User: How does a small protein grip a surface where exposed aromatic and aliphatic side chains lie among charged ones? That is the problem at this site on an AAA family ATPase from Acidithiobacillus.

The target sequence is: MNADVLAIFTVGTSASGKSSWAQTQCTRYPELKIRIIERDRLRQEVFAADNRADFSWSQWDPAKEEQVQRLWEEALRQALDQDVLILADTHLDPKRLEEESAWLASLGVRDMAIQYFASEPLVELIRRDQGRPHPVGAAVLREQIQKMQPEERYWEALEAGQQRILRQSKDSVKAT

The starting minibinder, 71 residues long, is: MKREANLFYDDKEEILYIVYKEDGKVTKVKEEKVPEEFLIDRVLDFYVENREKGITSRIKVFKPTEKELNQ

Backbone model:
Amino acid sequence: MNADVLAIFTVGTSASGKSSWAQTQCTRYPELKIRIIERDRLRQEVFAADNRADFSWSQWDPAKEEQVQRLWEEALRQALDQDVLILADTHLDPKRLEEESAWLASLGVRDMAIQYFASEPLVELIRRDQGRPHPVGAAVLREQIQKMQPEERYWEALEAGQQRILRQSKDSVKAT
Amino acid sequence: MKREANLFYDDKEEILYIVYKEDGKVTKVKEEKVPEEFLIDRVLDFYVENREKGITSRIKVFKPTEKELNQ
Repeated sequence: MNADVLAIFTVGTSASGKSSWAQTQCTRYPELKIRIIERDRLRQEVFAADNRADFSWSQWDPAKEEQVQRLWEEALRQALDQDVLILADTHLDPKRLEEESAWLASLGVRDMAIQYFASEPLVELIRRDQGRPHPVGAAVLREQIQKMQPEERYWEALEAGQQRILRQSKDSVKAT
Repeated sequence: MKREANLFYDDKEEILYIVYKEDGKVTKVKEEKVPEEFLIDRVLDFYVENREKGITSRIKVFKPTEKELNQ
């Protein structure tokens, strides 16, 4: 089954403006049904349900991260009827982006794109991060800057994920 | 009649190719110079404009081949 939604993957460190950019698209294009999915928001929801008033990275837990992943997948499946789906996570690892694009392709999503947020100086990111409700901190920001790749790598990853599913589909038709 | 617009982006030259098709056959090709930071804005503009015209927009993740331009 084919889905007509355009999936946009943001790529950038924490505090690079991904969430703000995503919200701006909703305002700029009221004609489009736009769904924004962010793992950070899902983490906040999971944290609140676990009797915490607010999320803190010091309370991060692998079992809760698995729950966040399941919620992310469910939210995505429910959004396939939108015009635009904005996946507003950092997506710093091209291999993980390839896996996500392949998964979206397996659900019938054919149109995918990257919104890239070029790396900014660490001092500017720290300043912005400190003003956020849930700062990640300088050490995490430094690590994220180190993980950033040129934009081309993320487009290549997106393509690789889609092509993996296209090849699998052709093999299945021949087997039948 | 199935009408489509396939959008391809050349990030090195910053050229957006818009390949229009009717029933799978290329009918028109347009090129626009689009800076990388405005690509998504331009793509969404096309989605809105083309929806009103009954044209299905598709974005491809790499440059068009000569075959894709000349079909």

Expert: Covering nonpolar surface generally favors association, while burying a charge costs hydration unless it finds a partner, so a binder has to balance the two. All the structures and binding outcomes here come from computation, and none is a measurement. Each mutant is compared with the parent, meaning the best design so far.

User: What does p.Arg58Tyr do to the binder?

Expert: Arg58, in the binder's fourth strand, forms salt bridges with target Asp4 and Asp111, though it lies near the like-charged target Arg110. The mutant underperforms in silico and is set aside. Tyrosine rests against Arg110 and has a backbone hydrogen bond to Asp111, which probably fails to make up for the lost charge pairing.

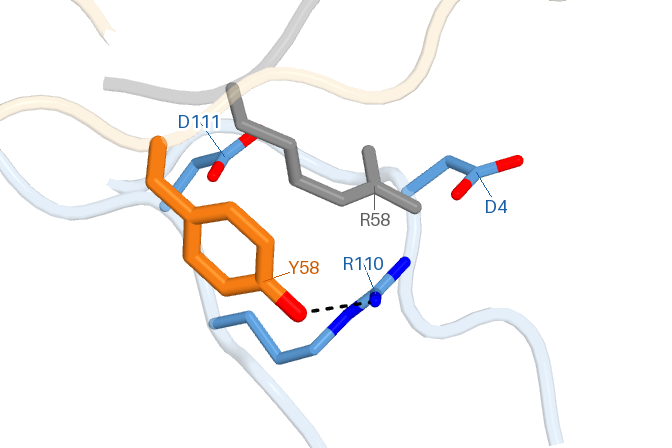
Binder p.Arg58Tyr, with the old side chain gray, the new one orange, and target Asp4, Arg110 and Asp111 blue. The close-ups each come from a single predicted structure, whose polar contacts are dashed; the discussion ignores those that don't recur across predictions.

User: And p.Arg58Phe?

Expert: This replaces the same salt-bridging arginine and is also predicted to be deleterious. Phenylalanine lies against target Asp111, with a backbone hydrogen bond to it. An aromatic ring seems a poor match for this charged patch, and in both mutants binder Val61 loses touch with target Glu159.

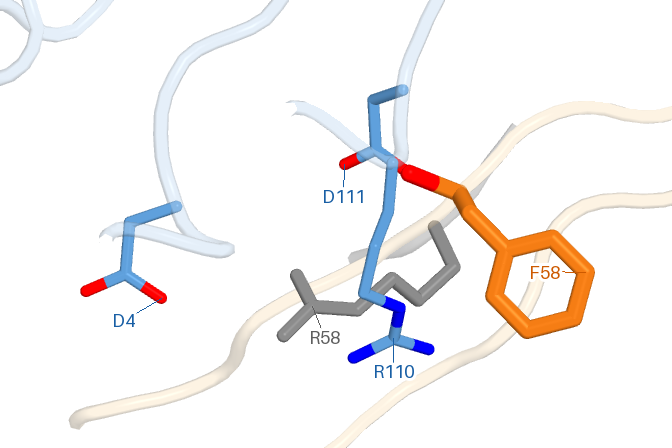
Binder p.Arg58Phe beside target Asp4, Arg110 and Asp111.

User: What about p.Glu36Ser?

Expert: Glu36, in the binder's helix, presses against target Glu151, bringing negative charges together. The substitution is computed to be favorable, and this mutant becomes the parent. Serine hydrogen-bonds to Glu151, plausibly turning repulsion into attraction. Binder Tyr9 and Asp11 also meet target Trp155, while binder Ile40 trades target Ile114 for Ile8.

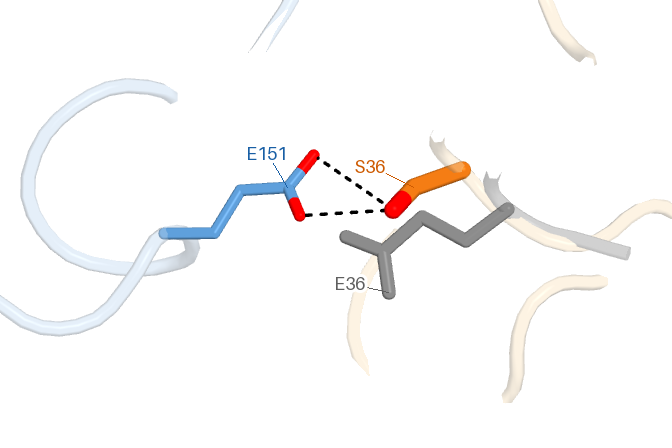
Binder p.Glu36Ser beside target Glu151.

User: How does p.Val61His fare?

Expert: Val61, in a binder loop, touches target Met112, Trp155, Leu158 and Glu159 in this parent. Histidine is expected to hurt, so it is not kept. Only the Trp155 contact survives, suggesting that the larger, more polar ring fits this space badly.

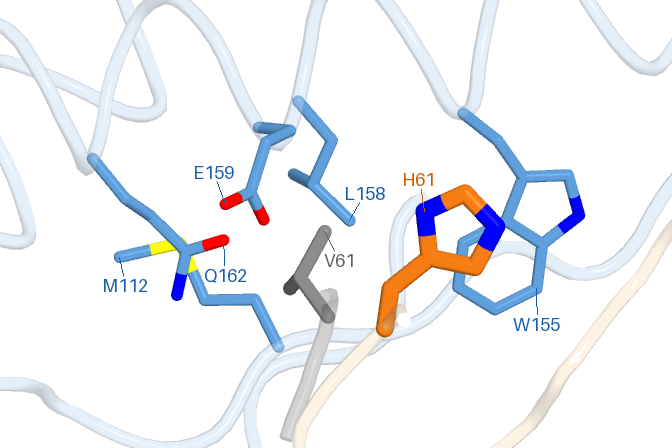
Binder p.Val61His among target Met112, Trp155, Leu158 and Glu159.

User: Suppose p.Asp11Pro, p.Arg58Asp and p.Phe62Arg come together.

Expert: In the binder's loops, Asp11 touches target Trp155, and Phe62 lies along target Glu159, Gln163 and Leu166. Arg58 still pairs with target Asp4 and Asp111, next to Arg110. The combination outperforms the parent in silico and replaces it.

Pro11 keeps the Trp155 contact, Arg62 has no consistent partner, and Asp58 sits near the like-charged Asp111, none of which explains the gain. New salt bridges from binder Lys60 to target Asp111 and from binder Asp45 to target Arg28 may compensate, but no single substitution can take the credit.

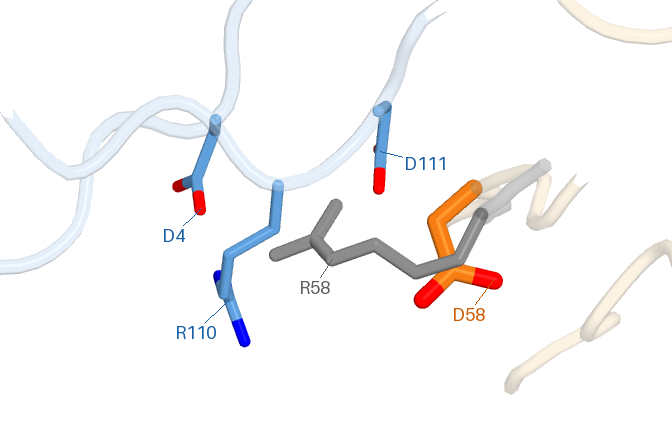
Binder p.Arg58Asp with target Asp4, Arg110 and Asp111.

User: What happens with p.Asp41Glu?

Expert: Asp41, on the binder's helix, has a salt bridge to target Arg28 and a backbone hydrogen bond to target Tyr29. The change is predicted to be neutral, and the parent stays. Glutamate makes the same interactions, so either length of acid apparently serves.

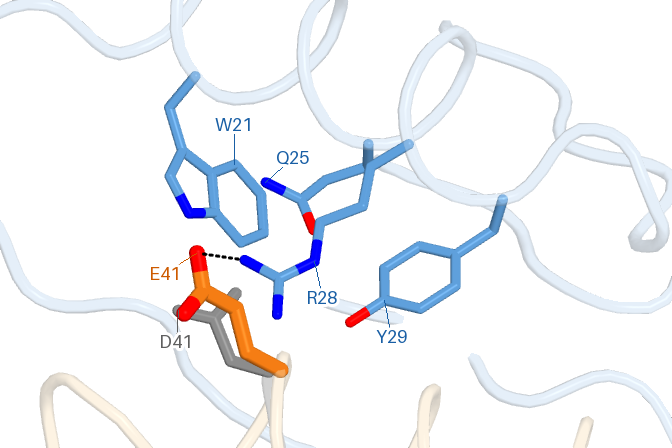
Binder p.Asp41Glu near target Trp21, Gln25, Arg28 and Tyr29.

User: And p.Glu37Leu?

Expert: Glu37, also helical, hydrogen-bonds through its backbone to target Gln115. The mutant performs about like the parent in silico and is not adopted. Leucine preserves that bond, presumably because it does not depend on the side chain.

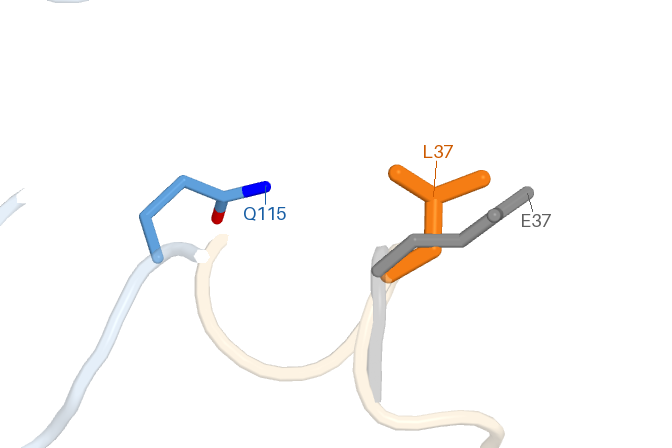
Binder p.Glu37Leu beside target Gln115.

User: What of p.Ile40Leu with p.Val48Ala and p.Ile59Val?

Expert: On the binder's helix, Ile40 nestles against target Ile8, Trp21 and Gln115, and Val48 against target Glu31 and Leu32. Ile59, in the fourth strand, only grazes target Leu6 and Asp111. This set is computed to be strongly unfavorable and is dropped.

Leu40 loses Trp21, and both Ala48 and binder Leu44 lose Leu32. Val59 gains a backbone hydrogen bond to Asp111, but the salt bridge from binder Lys60 disappears. Poorer nonpolar packing is a likely cause, though the substitutions cannot be judged separately.

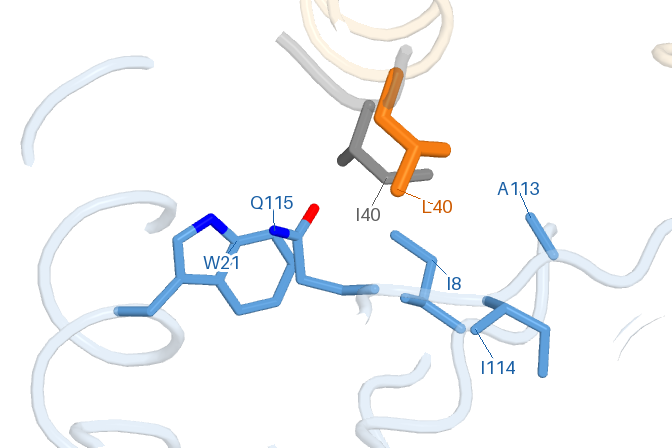
Binder p.Ile40Leu among target Ile8, Trp21, Ile114 and Gln115.

User: How about p.Ser36Gln, p.Leu39Val and p.Asp45Met?

Expert: All lie in the binder's helix. Ser36 hydrogen-bonds to target Glu151, Leu39 leans on target Trp155, and Asp45 bonds with target Arg28 and Tyr29. The mutant underperforms by a wide margin in silico, leaving the parent in place.

Gln36 and Met45 still touch Glu151 and Tyr29, respectively, but the polar bonds are gone, and the shorter Val39 hardly reaches Trp155. Any of these losses could contribute.

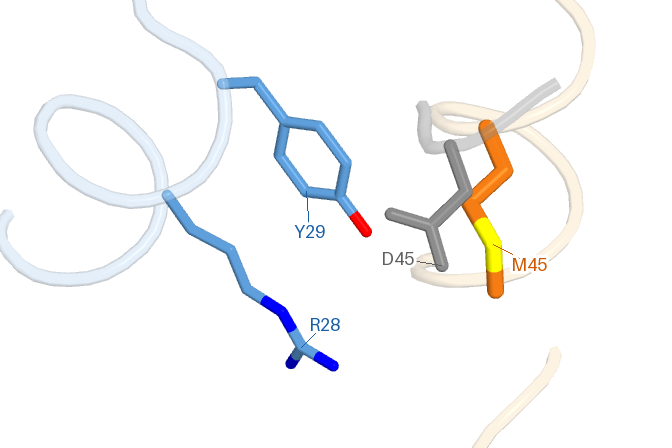
Binder p.Asp45Met beside target Arg28 and Tyr29.

User: What does p.Val61Gly do?

Expert: Binder Val61 now touches target Ala113 and Trp155. Removing its side chain is predicted to be beneficial, making this mutant the parent. Glycine itself scarcely meets Trp155, but binder Pro11 gains contact with target Glu151 and Glu152, and binder Lys12 with Glu152. A small, flexible residue may let the binder settle differently, which would also fit the histidine result.

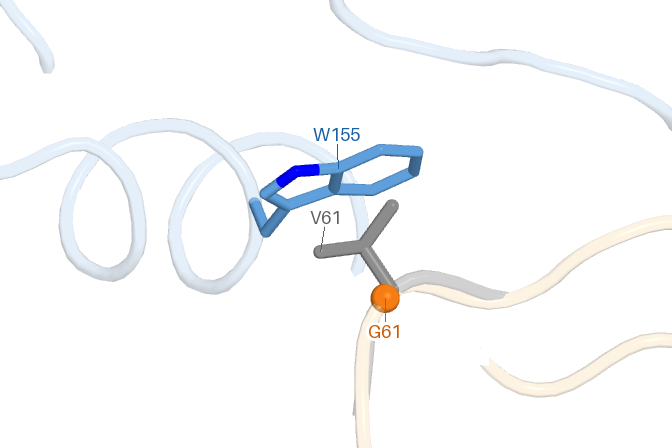
Binder p.Val61Gly near target Trp155, with the old binder laid onto the new pose.

User: And p.Asp45Glu?

Expert: In this parent, binder Asp45 lies against target Tyr29 and hydrogen-bonds to it. Lengthening it is expected to make little difference, so aspartate stays. Glu45 only brushes Tyr29, but binder Asp41 gains a hydrogen bond to that tyrosine, perhaps offsetting the loss.

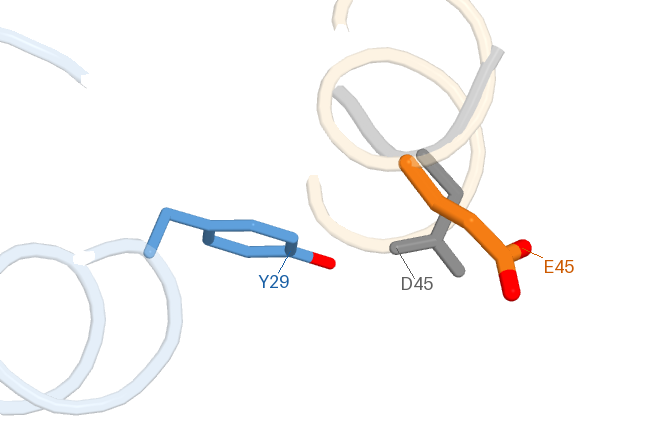
Binder p.Asp45Glu beside target Tyr29.

User: What about its neighbor, with p.Leu44Glu?

Expert: Binder Leu44 also rests against target Tyr29. This substitution is predicted to be severely deleterious and is rejected. No reliable arrangement of the complex emerges, so new contacts cannot be described. The likely problem is a charge placed in a largely nonpolar part of the site.

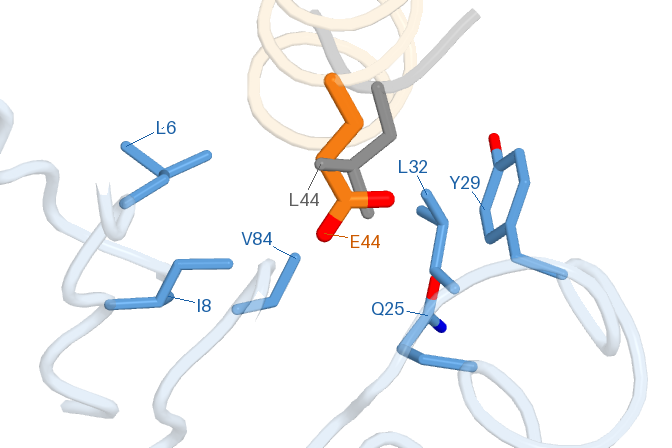
Binder p.Leu44Glu with target Leu6, Ile8, Tyr29, Leu32 and Val84.

User: How do p.Pro11Tyr, p.Glu37Tyr and p.Asp45Val do together?

Expert: Binder Pro11 touches target Glu151, Glu152 and Trp155, Glu37 skims target Gln115, and Asp45 bonds to target Tyr29. The combination is computed to be unfavorable and is not carried forward.

Tyr11 lies along target Glu152, Trp155 and Glu156 and hydrogen-bonds to Glu159. Tyr37 remains peripheral, and Val45 touches Tyr29 without bonding. Elsewhere, binder Tyr47 loses target Asp111 and binder Ile40 loses target Ile114, which may outweigh the gains. The responsible substitution is unclear.

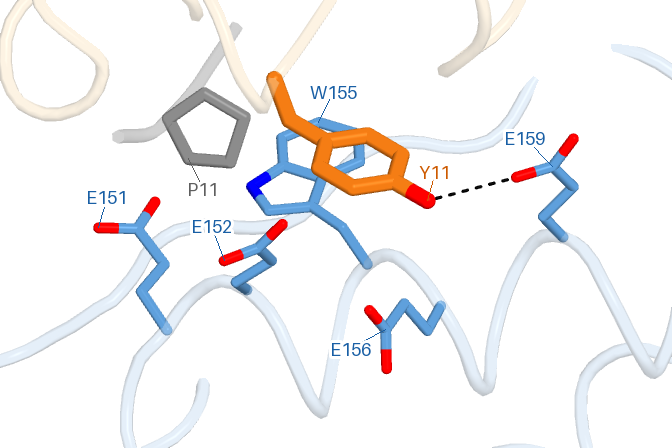
Binder p.Pro11Tyr along target Glu151, Glu152, Trp155, Glu156 and Glu159.

User: What is the effect of p.Arg51Phe?

Expert: Arg51, on the binder's helix, forms a salt bridge with target Asp83. The mutant is roughly level with the parent in silico, and arginine is retained. The ring instead meets target Met1 and Asn2, possibly an even trade.

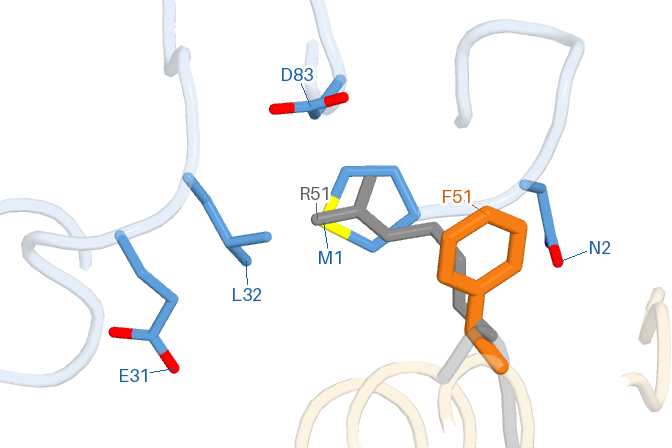
Binder p.Arg51Phe near target Met1, Asn2, Glu31 and Asp83.

User: And p.Ile59Phe?

Expert: Binder Ile59 has a backbone hydrogen bond to target Asp111 at this stage. The substitution is predicted to be neutral and is not kept. Phenylalanine reaches target Leu6, Met112, Ala113 and Trp155, but binder Pro11 and Ile40 give up some contacts, so local gains may be cancelled elsewhere.

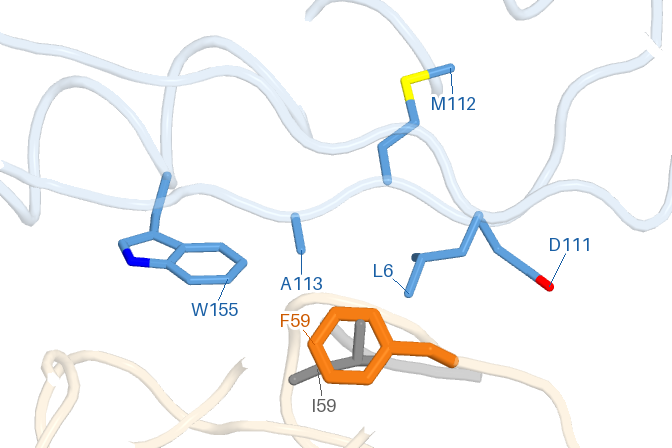
Binder p.Ile59Phe among target Leu6, Asp111, Met112, Ala113 and Trp155.

User: How does p.Arg62Lys compare?

Expert: Binder Arg62 now forms a salt bridge with target Glu159. Lysine is expected neither to help nor to hurt, and the parent stands. It lies against Glu159 and keeps the bridge, suggesting that either positive side chain will do.

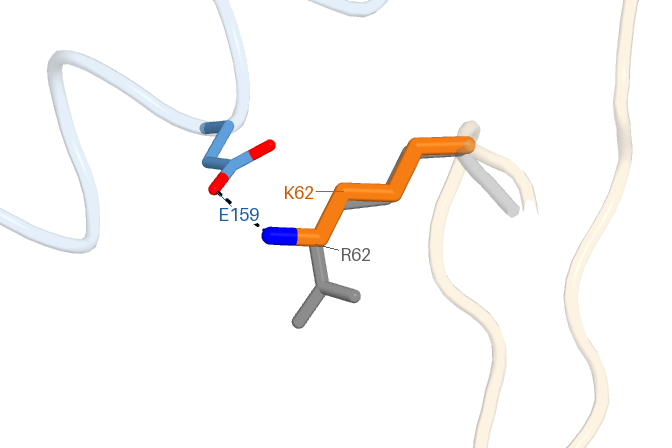
Binder p.Arg62Lys beside target Glu159.

User: What happens with p.Asp45Ala?

Expert: This removes the binder carboxylate that hydrogen-bonds to target Tyr29. The effect is computed to be negligible, so the parent is unchanged. Alanine still touches the ring, and binder Asp41 again picks up a hydrogen bond to it. The bond from Asp45 therefore looks dispensable.

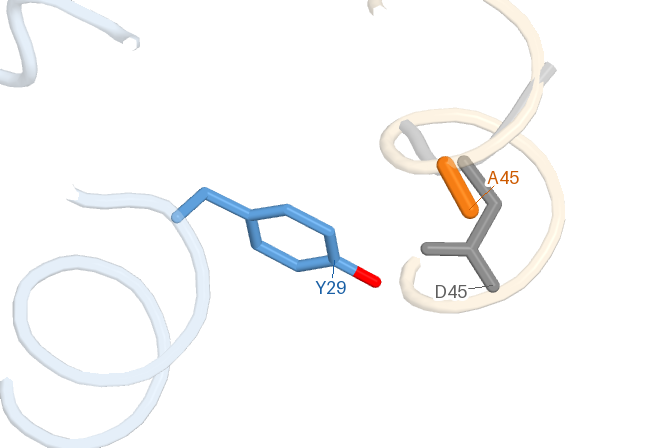
Binder p.Asp45Ala beside target Tyr29.

User: And p.Leu44Met with p.Arg51Pro and p.Ile59Val?

Expert: Binder Leu44, Arg51 and Ile59 engage target Tyr29, Asp83 and Asp111, respectively. The mutant underperforms in silico and is set aside.

Met44 touches target Tyr29, Leu32 and Val84, and Val59 meets target Ala113 and Trp155. However, Pro51 has no lasting partner, binder Tyr47 loses Asp111, and binder Tyr9 loses Trp155. Proline lacks a backbone amide hydrogen and may disturb the helix, although its effect is not isolated here.

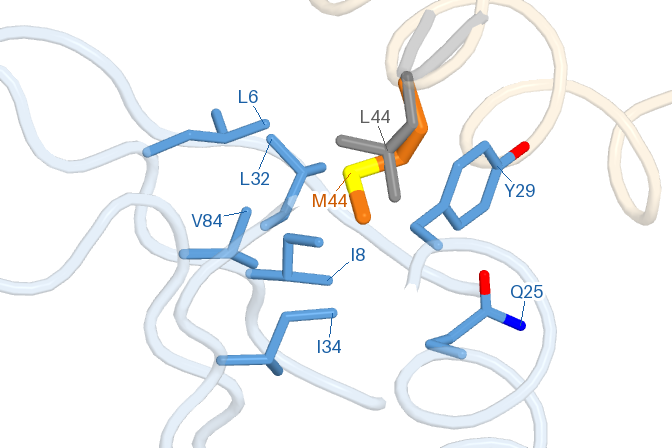
Binder p.Leu44Met among target Leu6, Ile8, Tyr29, Leu32 and Val84.

User: Which design ranks highest overall?

Expert: It carries p.Asp11Pro, p.Glu36Ser, p.Arg58Asp, p.Val61Gly and p.Phe62Arg. It far outperforms the starting design in silico, and its interface is predicted with confidence.

Its sequence is: MKREANLFYDPKEEILYIVYKEDGKVTKVKEEKVPSEFLIDRVLDFYVENREKGITSDIKGRKPTEKELNQ

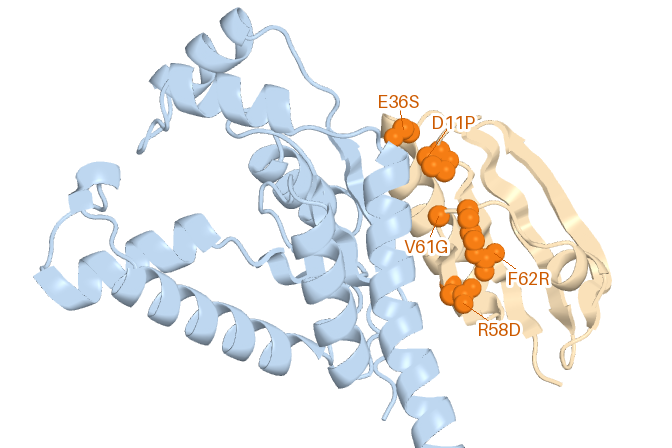
The whole complex, with the target pale blue, the binder pale orange, and side chains that differ from the start as orange spheres.

User: So what does this target want from a binder?

Expert: The predictions favor a helix with a nonpolar face: binder Leu39 against target Trp155, Ile40 against target Ile8 and Trp21, Leu44 against target Tyr29, and Val48 against target Leu32. Binder Tyr47 adds a ring against target Leu6 and a hydrogen bond to target Asp111.

Around that face, they favor a small, uncharged hydrogen-bonding residue at binder position 36, opposite target Glu151, and an acid at 41, opposite target Arg28. In the binder's loops, glycine is preferred at 61, arginine or lysine at 62 can pair with target Glu159, and Pro11 sits against target Trp155, though its own contribution is unknown. Binder positions 37, 45, 51 and 59 tolerate the single substitutions tried.

The predictions argue against an acid at binder position 36 or 44, histidine at 61, and tyrosine or phenylalanine at 58. They also disfavor combinations that thin the helix's nonpolar face or put proline in it. Added contacts at one position are not enough by themselves, so each substitution is best judged by what happens across the whole interface.